# Redesigning a minibinder against YabP

Our target was the sporulation protein YabP, from Bacillaceae.

Target sequence: MDSTGGKTVEHDVTMRGRKVIEITGVKQVESFDSEEFLLETVMGFLSIRGQNLQMKNLDVDKGVVSIKGKVYDLVYVDEHGGDKAKGLFSKLFK

Starting binder, 90 residues: SSEKKKILNQLKNAFRQIEELRKEVSKLNKEQLDVAEKTLSNHQTFFAEQKKAVEKLPEKERRELKKEIRELQKFALEVLVEVFRQKKKQ

Here is the predicted structure of the unmutated complex.
């Protein structure tokens, strides 16, 4: 079922200079601090980790988030995927 | 524990700061909105620090305080949304 709202339906991630990152298709900010953002996006939950992360813009009507800081990781996660199974795939290659 | 009390007091102080911003945000001018954004940016650093501090506590206190931190983050987010909304009007 397609349930697109009045927000940006495209999910894009743009990073400039590893210092500014813009994310579209954001449905909700689940958590944020200076070392981690957790965003619910139309393509799933996105974890952004780094140092001195600051929310530089947040437009809830358009689903846009801008973050300033030094980015280490961007990882898509399940809502319940705290400890990922590294799981069957990792075991096969050991 | 005394460490739990210390963290709770710091969370209460942050809550009061954010609450005062919430009450005034629609009345702030451009320079005051920049200060408010900076203040909420400092709270982002504060959240990271408190999350680390609670990891030293017994599990029951950790769970309780993580819940309080999450509720405060949600409050800060609501205020930050309004700060950005007001900045766009000016």
């Amino acid at each position: 079922m397609d349930s697109t709202g009045g927000k940006t339906v495209e999910h894009d991630v743009t990073m400039r200079g590893r210092k500014v990152i813009e994310i579209t298709g954001v449905k909700q900010v689940e958590s944020f601090d200076s070392e981690e953002f957790l965003l619910e996006t139309v393509m799933g939950f996105l974890s952004i980790r780094g140092q001195n992360l600051q929310m530089k813009n947040l437009d809830v009507d358009k689903g846009v988030v801008s973050i300033k800081g030094k980015v280490y990781d961007l990882v898509y996660v399940d809502e319940h995927g705290g400890d990922k199974a590294k799981g069957l795939f990792s075991k096969l290659f050991k | 524990s005394s460490e739990k009390k210390k963290i709770l007091n710091q969370l209460k102080n942050a809550f009061r700061q954010i609450e005062e911003l919430r009450k005034e945000v629609s009345k702030l001018n451009k320079e005051q909105l920049d200060v408010a954004e900076k203040t909420l940016s400092n709270h982002q650093t504060f959240f990271a620090e408190q999350k680390k501090a609670v990891e030293k506590l017994p599990e029951k206190e950790r769970r309780e305080l993580k819940k309080e931190i999450r509720e405060l983050q949600k409050f800060a987010l609501e205020v930050l949304v309004e700060v950005f909304r007001q900045k766009k009007k000016q």

All structures and outcomes here were computed predictions, and nothing was measured in a lab.

## Round 1: S41F/F84L

We began with S41F/F84L, and predicted binding was far weaker. In the starting binder, Ser41 on helix 2 hydrogen-bonded to target Gln54, while Phe84 on helix 3 lay across the target strand from Met55 to Leu58. The variant could not be placed reliably. Added bulk at 41 or the missing ring at 84 could have been responsible.

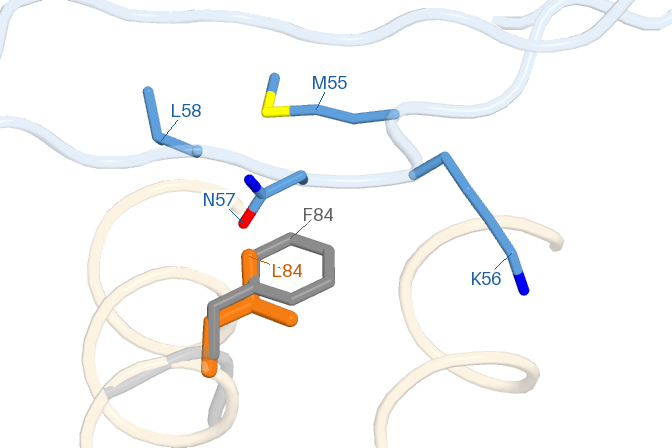
F84L overlaid on the earlier pose, with the old side chain gray, the new one orange and target Met55 to Leu58 blue. Each close-up shows one of several predicted models, with close polar atoms joined by dashes; only those that persist from model to model count as bonds in the text.

## Round 2: K51L/K52N/F84L

Next came K51L/K52N/F84L, which greatly reduced predicted binding. The binder's Lys51 and Lys52 had formed salt bridges with target Asp33 and Glu35, respectively. Neutral replacements cannot supply that charge pairing, but the Phe84 ring went too, and no dependable complex emerged to separate the causes.

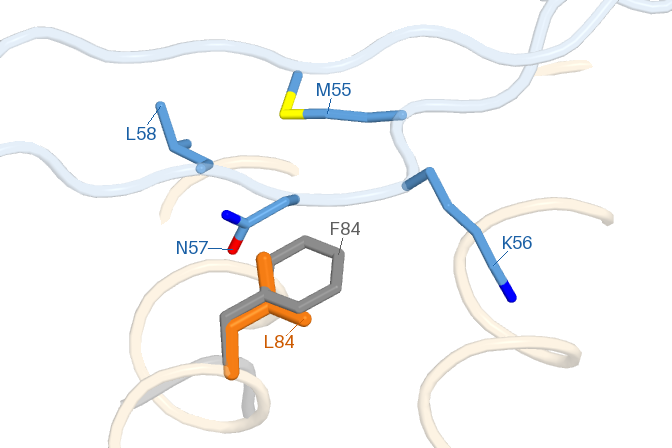
F84L overlaid on the earlier pose, beside target Met55, Lys56, Asn57 and Leu58.

## Round 3: Q44P/L80R/F84Y

The predicted effect of Q44P/L80R/F84Y was strongly negative. Binder Gln44 had hydrogen-bonded to the target backbone at Ser34, Leu53 and Met55, and both Leu80 and Phe84 had rested against Met55. With the new arrangement uncertain, we can only suggest causes: proline straining helix 2, arginine putting charge on a nonpolar patch, or tyrosine's hydroxyl fitting poorly.

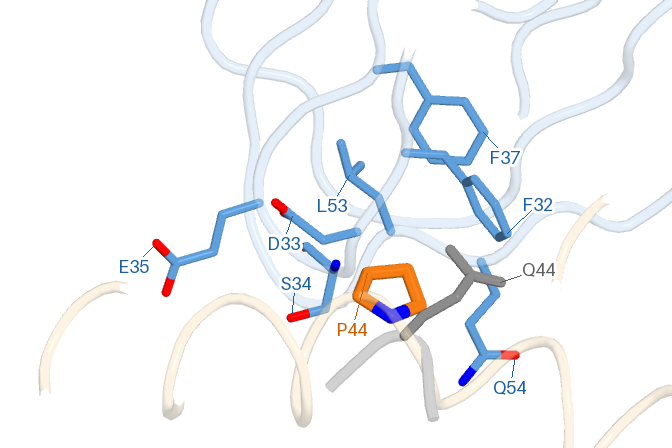
Q44P superimposed on the earlier pose, among target Phe32 to Glu35, Phe37, Leu53 and Gln54.

## Round 4: T45P

With the single substitution T45P, predicted binding was much weaker. Binder Thr45 had only grazed target Ser34, so its contacts hardly explain why the variant found no convincing placement. Proline lacks the backbone hydrogen that helps hold a helix together, and with these particular neighbours it may have shifted helix 2 unfavorably. The starting design remained the current lead.

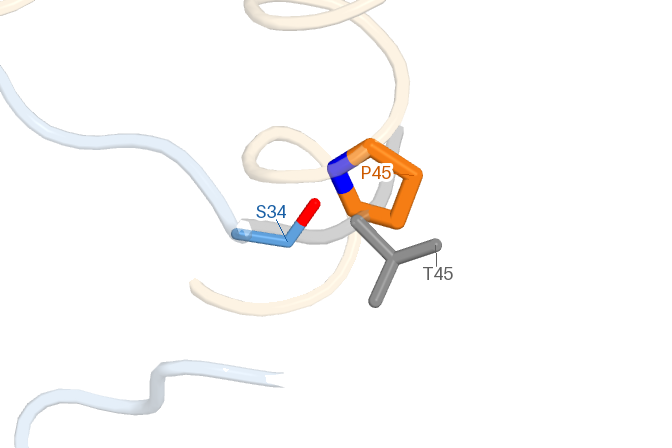
T45P beside target Ser34.

## Round 5: L80Y

L80Y improved predicted binding and gave us a new lead. On binder helix 3, leucine had contacted target Met55; tyrosine kept that contact and also reached Phe32. Elsewhere, binder Gln44 gained a hydrogen bond to the backbone of target Asp33. The larger aromatic side chain probably covered this hydrophobic patch more completely.

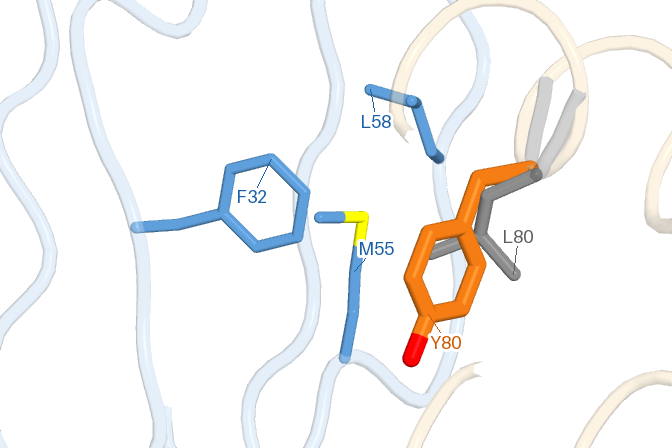
L80Y with target Phe32, Met55 and Leu58.

## Round 6: Q44E/L77F/F84M

On that Tyr80 background, Q44E/L77F/F84M sharply reduced predicted binding. Binder Leu77 had nestled among target Val29, Phe32, Met55 and Leu58, where phenylalanine may have been too large. Glutamate at 44 would bring negative charge near target Asp33, and methionine at 84 removed the flat ring from the target strand. No trustworthy pose was available to distinguish these possibilities.

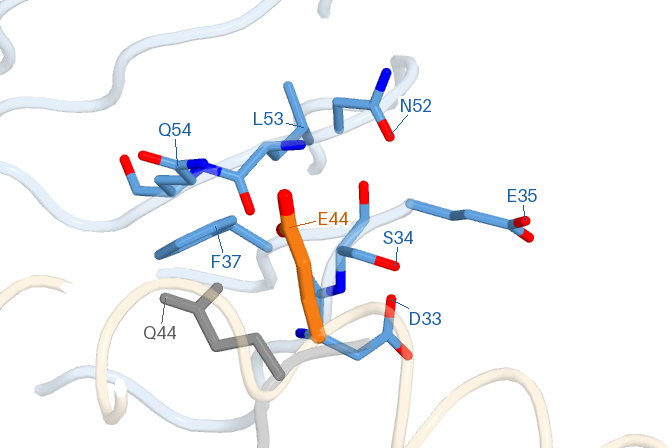
Q44E laid onto the earlier pose, near target Asp33, Ser34, Phe37 and Gln54.

## Round 7: S41G/R62K/K88R

For S41G/R62K/K88R the predicted effect was positive, and all three were carried forward. Binder Lys88 had made a salt bridge with target Asp59. Arginine kept it, lay against Asp59, and added hydrogen bonds to Asn57 and the Leu58 backbone. Meanwhile, Gly41 gave up most of serine's contact with target Gln54, and binder position 62 had no lasting contact before or after. Arginine's broad, hydrogen-bonding head is an appealing explanation, though it was not tested alone.

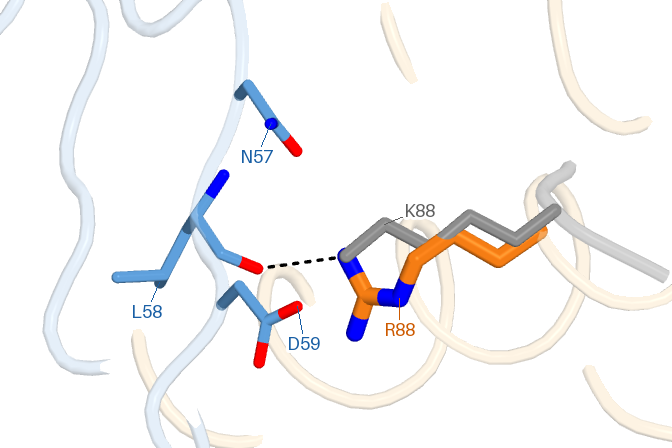
K88R alongside target Asn57, Leu58 and Asp59.

## Round 8: E55R

E55R left predicted binding essentially unchanged, so it was not kept. Glu55, on binder helix 2, had no regular partner, whereas arginine touched target Lys94 and hydrogen-bonded to its backbone. Binder Lys51 and Lys66 also picked up target Phe93. Why no benefit? These target residues form the very end of the chain, and a presumably mobile tail may offer little to hold.

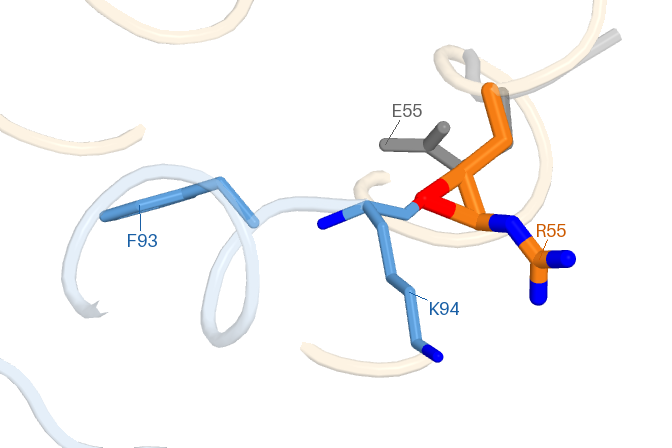
E55R near target Phe93 and Lys94.

## Round 9: A76F/Y80F

Predicted binding was weaker with A76F/Y80F. On binder helix 3, Phe76 pressed against target Phe32, which alanine had only brushed, and Phe80 retained tyrosine's contacts with Phe32 and Met55. However, binder Gln44 lost its hydrogen bond to the target Asp33 backbone. Crowding around Phe32 or removal of the tyrosine hydroxyl might have altered the fit.

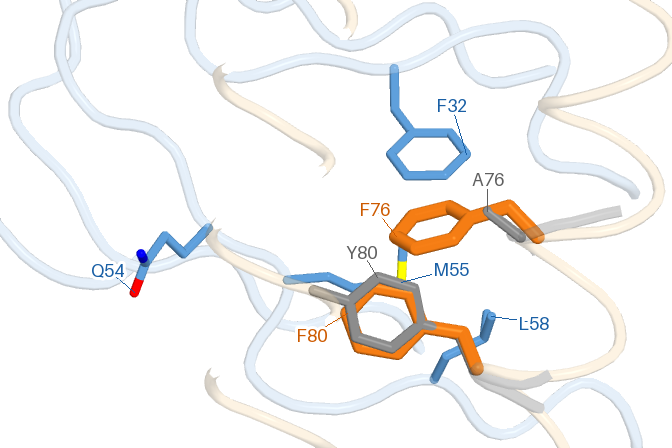
A76F and Y80F with target Phe32, Gln54, Met55 and Leu58.

## Round 10: R63Y/L77Y/R88Y

R63Y/L77Y/R88Y had a large negative predicted effect. Binder Tyr63 merely skimmed target Phe93, and Tyr77 met the same hydrophobic residues as leucine had. Tyr88 kept a hydrogen bond to target Asn57 but lost arginine's links to Leu58 and Asp59. Farther away, binder Lys51 and Gln73 lost their hydrogen bonds to target Ser31. Both lost charge at 88 and extra bulk at 77 are plausible causes.

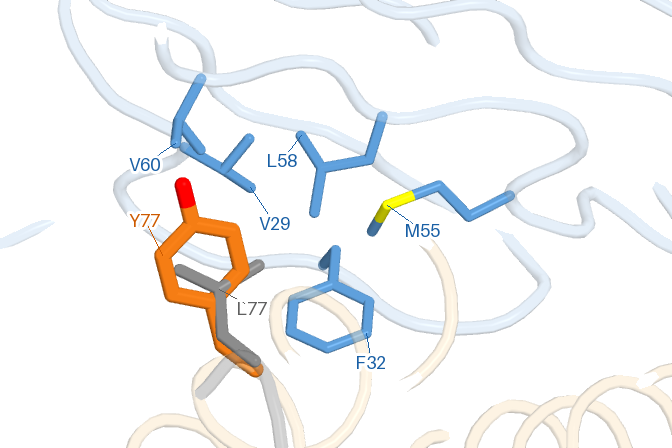
L77Y among target Val29, Phe32, Met55, Leu58 and Val60.

## Round 11: R85L

R85L alone made predicted binding far weaker. Arg85, on binder helix 3, had formed a salt bridge with Asp61 in a target loop, and leucine found no steady partner. Binder Lys51 and Gln73 again lost their bonds to target Ser31, and Gln44 no longer rested on target Gln54. That suggests this charge pair helped position the whole binder.

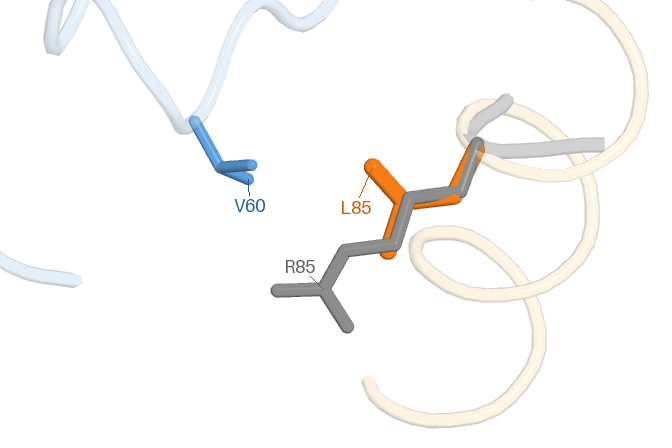
R85L near target Val60, with the old binder laid onto the new pose.

## Round 12: A48M/R88K

With A48M/R88K, predicted binding was reduced. Binder Met48 touched target Asp33 and Glu35 just as alanine had, so its extra length brought no new partners. Lys88 preserved the salt bridge to target Asp59 but lacked arginine's hydrogen bonds to Asn57 and Leu58. This fits a preference for arginine, although methionine may have contributed. The round 7 design stayed the current lead.

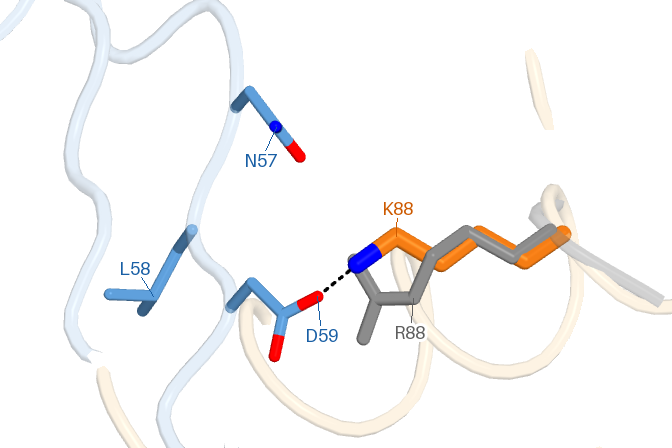
R88K beside target Asn57, Leu58 and Asp59.

## Round 13: Q44M/T45P

Q44M/T45P made predicted binding stronger, and this design became the current lead. Binder Met44 gave up glutamine's hydrogen bonds to the target backbone at Asp33, Leu53 and Met55. It kept the backbone-to-backbone bond with Ser34 and gained packing against Ser34 and Phe37, while Pro45 settled against Ser34. New contacts also joined binder Gly41 to target Gln54, Phe47 to Asp33, and Arg70 to Glu30.

Recall that T45P alone was strongly unfavorable in round 4. Perhaps flexible, nonpolar methionine accommodated a helix shape that glutamine could not, though the lead had also changed elsewhere since then.

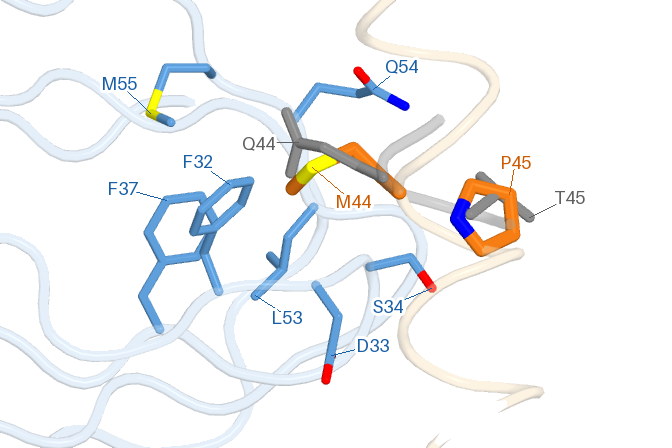
Q44M and T45P with target Phe32 to Ser34, Phe37 and Leu53 to Met55.

## Round 14: M44Q/R70M

After M44Q/R70M, predicted binding was greatly reduced. Binder Met44 had reached target Phe37, and Arg70 had held target Glu30 through a salt bridge and a hydrogen bond to its backbone. The variant had no reliable docking position. It paired Gln44 with Pro45, as in round 4, but the lost charge at 70 could also explain the result.

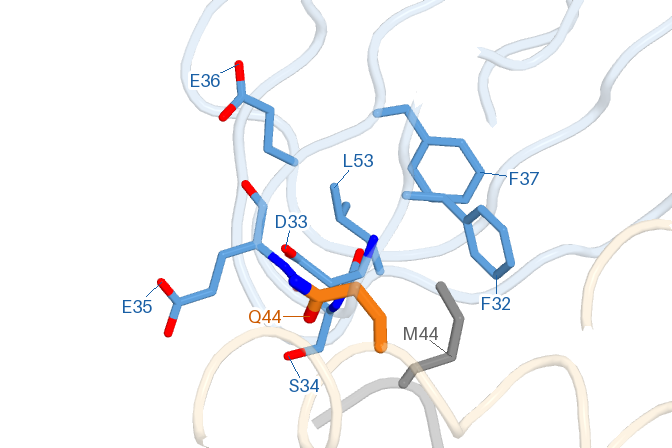
M44Q overlaid on the earlier pose, near target Phe32 to Phe37 and Leu53.

## Round 15: K51M

The predicted effect of K51M was strongly negative. Binder Lys51 had lain against target Asp33, paired with its charge and hydrogen-bonded to Ser31. Methionine is similarly long but has no charged tip, and the modelled complex became uncertain. Since nothing else changed, we can reasonably infer that those polar interactions mattered.

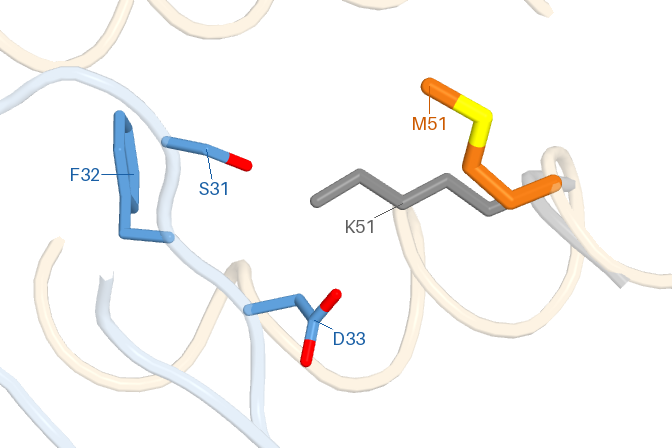
K51M superimposed on the earlier pose, beside target Ser31, Phe32 and Asp33.

## Round 16: F84L

F84L, this time by itself, left predicted binding much weaker. The binder's Phe84 ring had spanned target Met55 to Leu58, and with leucine no credible placement emerged. Being hydrophobic was apparently insufficient; this strand seems to suit a broad, flat ring. The same substitution may therefore have contributed in rounds 1 and 2.

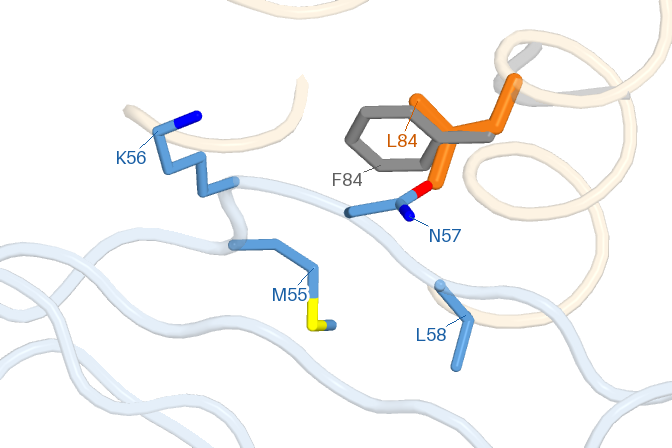
F84L laid onto the earlier pose, along target Met55 to Leu58.

## Round 17: E37S/L77I/F84Y

E37S/L77I/F84Y severely reduced predicted binding. Binder Glu37 had only light contact with target Met55 and Lys56, whereas Leu77 sat against Val29, Phe32 and Leu58, and Phe84 covered Met55 to Leu58. Isoleucine branches closer to the backbone than leucine, and tyrosine adds a hydroxyl, so either might have disturbed a close fit. The variant's pose was too uncertain to tell.

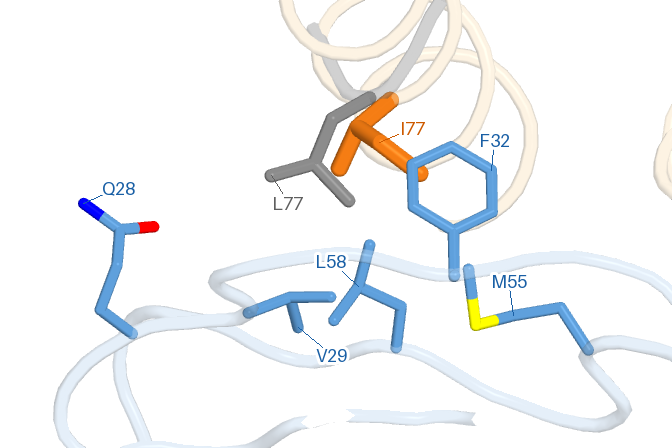
L77I overlaid on the earlier pose, among target Gln28, Val29, Phe32, Met55 and Leu58.

## The final design and what YabP wants

The best design came from round 13. It carried S41G/Q44M/T45P/R62K/L80Y/K88R, had a confidently modelled interface, and was predicted to bind far more strongly than the start.

Final binder: SSEKKKILNQLKNAFRQIEELRKEVSKLNKEQLDVAEKTLGNHMPFFAEQKKAVEKLPEKEKRELKKEIRELQKFALEVYVEVFRQKRKQ

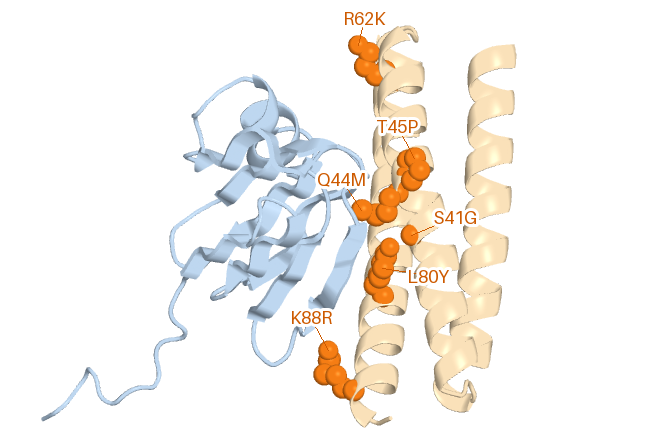
The final complex, with the target pale blue, the binder pale orange and side chains that differ from the start as orange spheres.

So what do the predictions favor? First, a hydrophobic face on binder helix 3: Leu77 against target Val29, Phe32 and Leu58, Tyr80 across Phe32 and Met55, Val81 against Leu58 and Val60, and Phe84 along Met55 to Leu58. Single substitutions supported the aromatic residue over leucine at both 80 and 84.

Second, they favor positive side chains facing the target's acids: binder Lys51 with Asp33, Lys52 with Glu35, Arg70 with Glu30, Arg85 with Asp61, and Arg88 with Asp59. The evidence was clearest at 51 and 85, which were changed individually.

Third, on helix 2 they favor Met44 and Pro45 together, against target Phe37 and Ser34, in a design that already had Gly41.

They argue against neutralizing 51 or 85, shrinking Phe84 to leucine, or placing Pro45 beside Gln44. Replacing Leu77 also looked risky, although it was only tried alongside other changes. And extra contacts with the target's tail brought no predicted gain.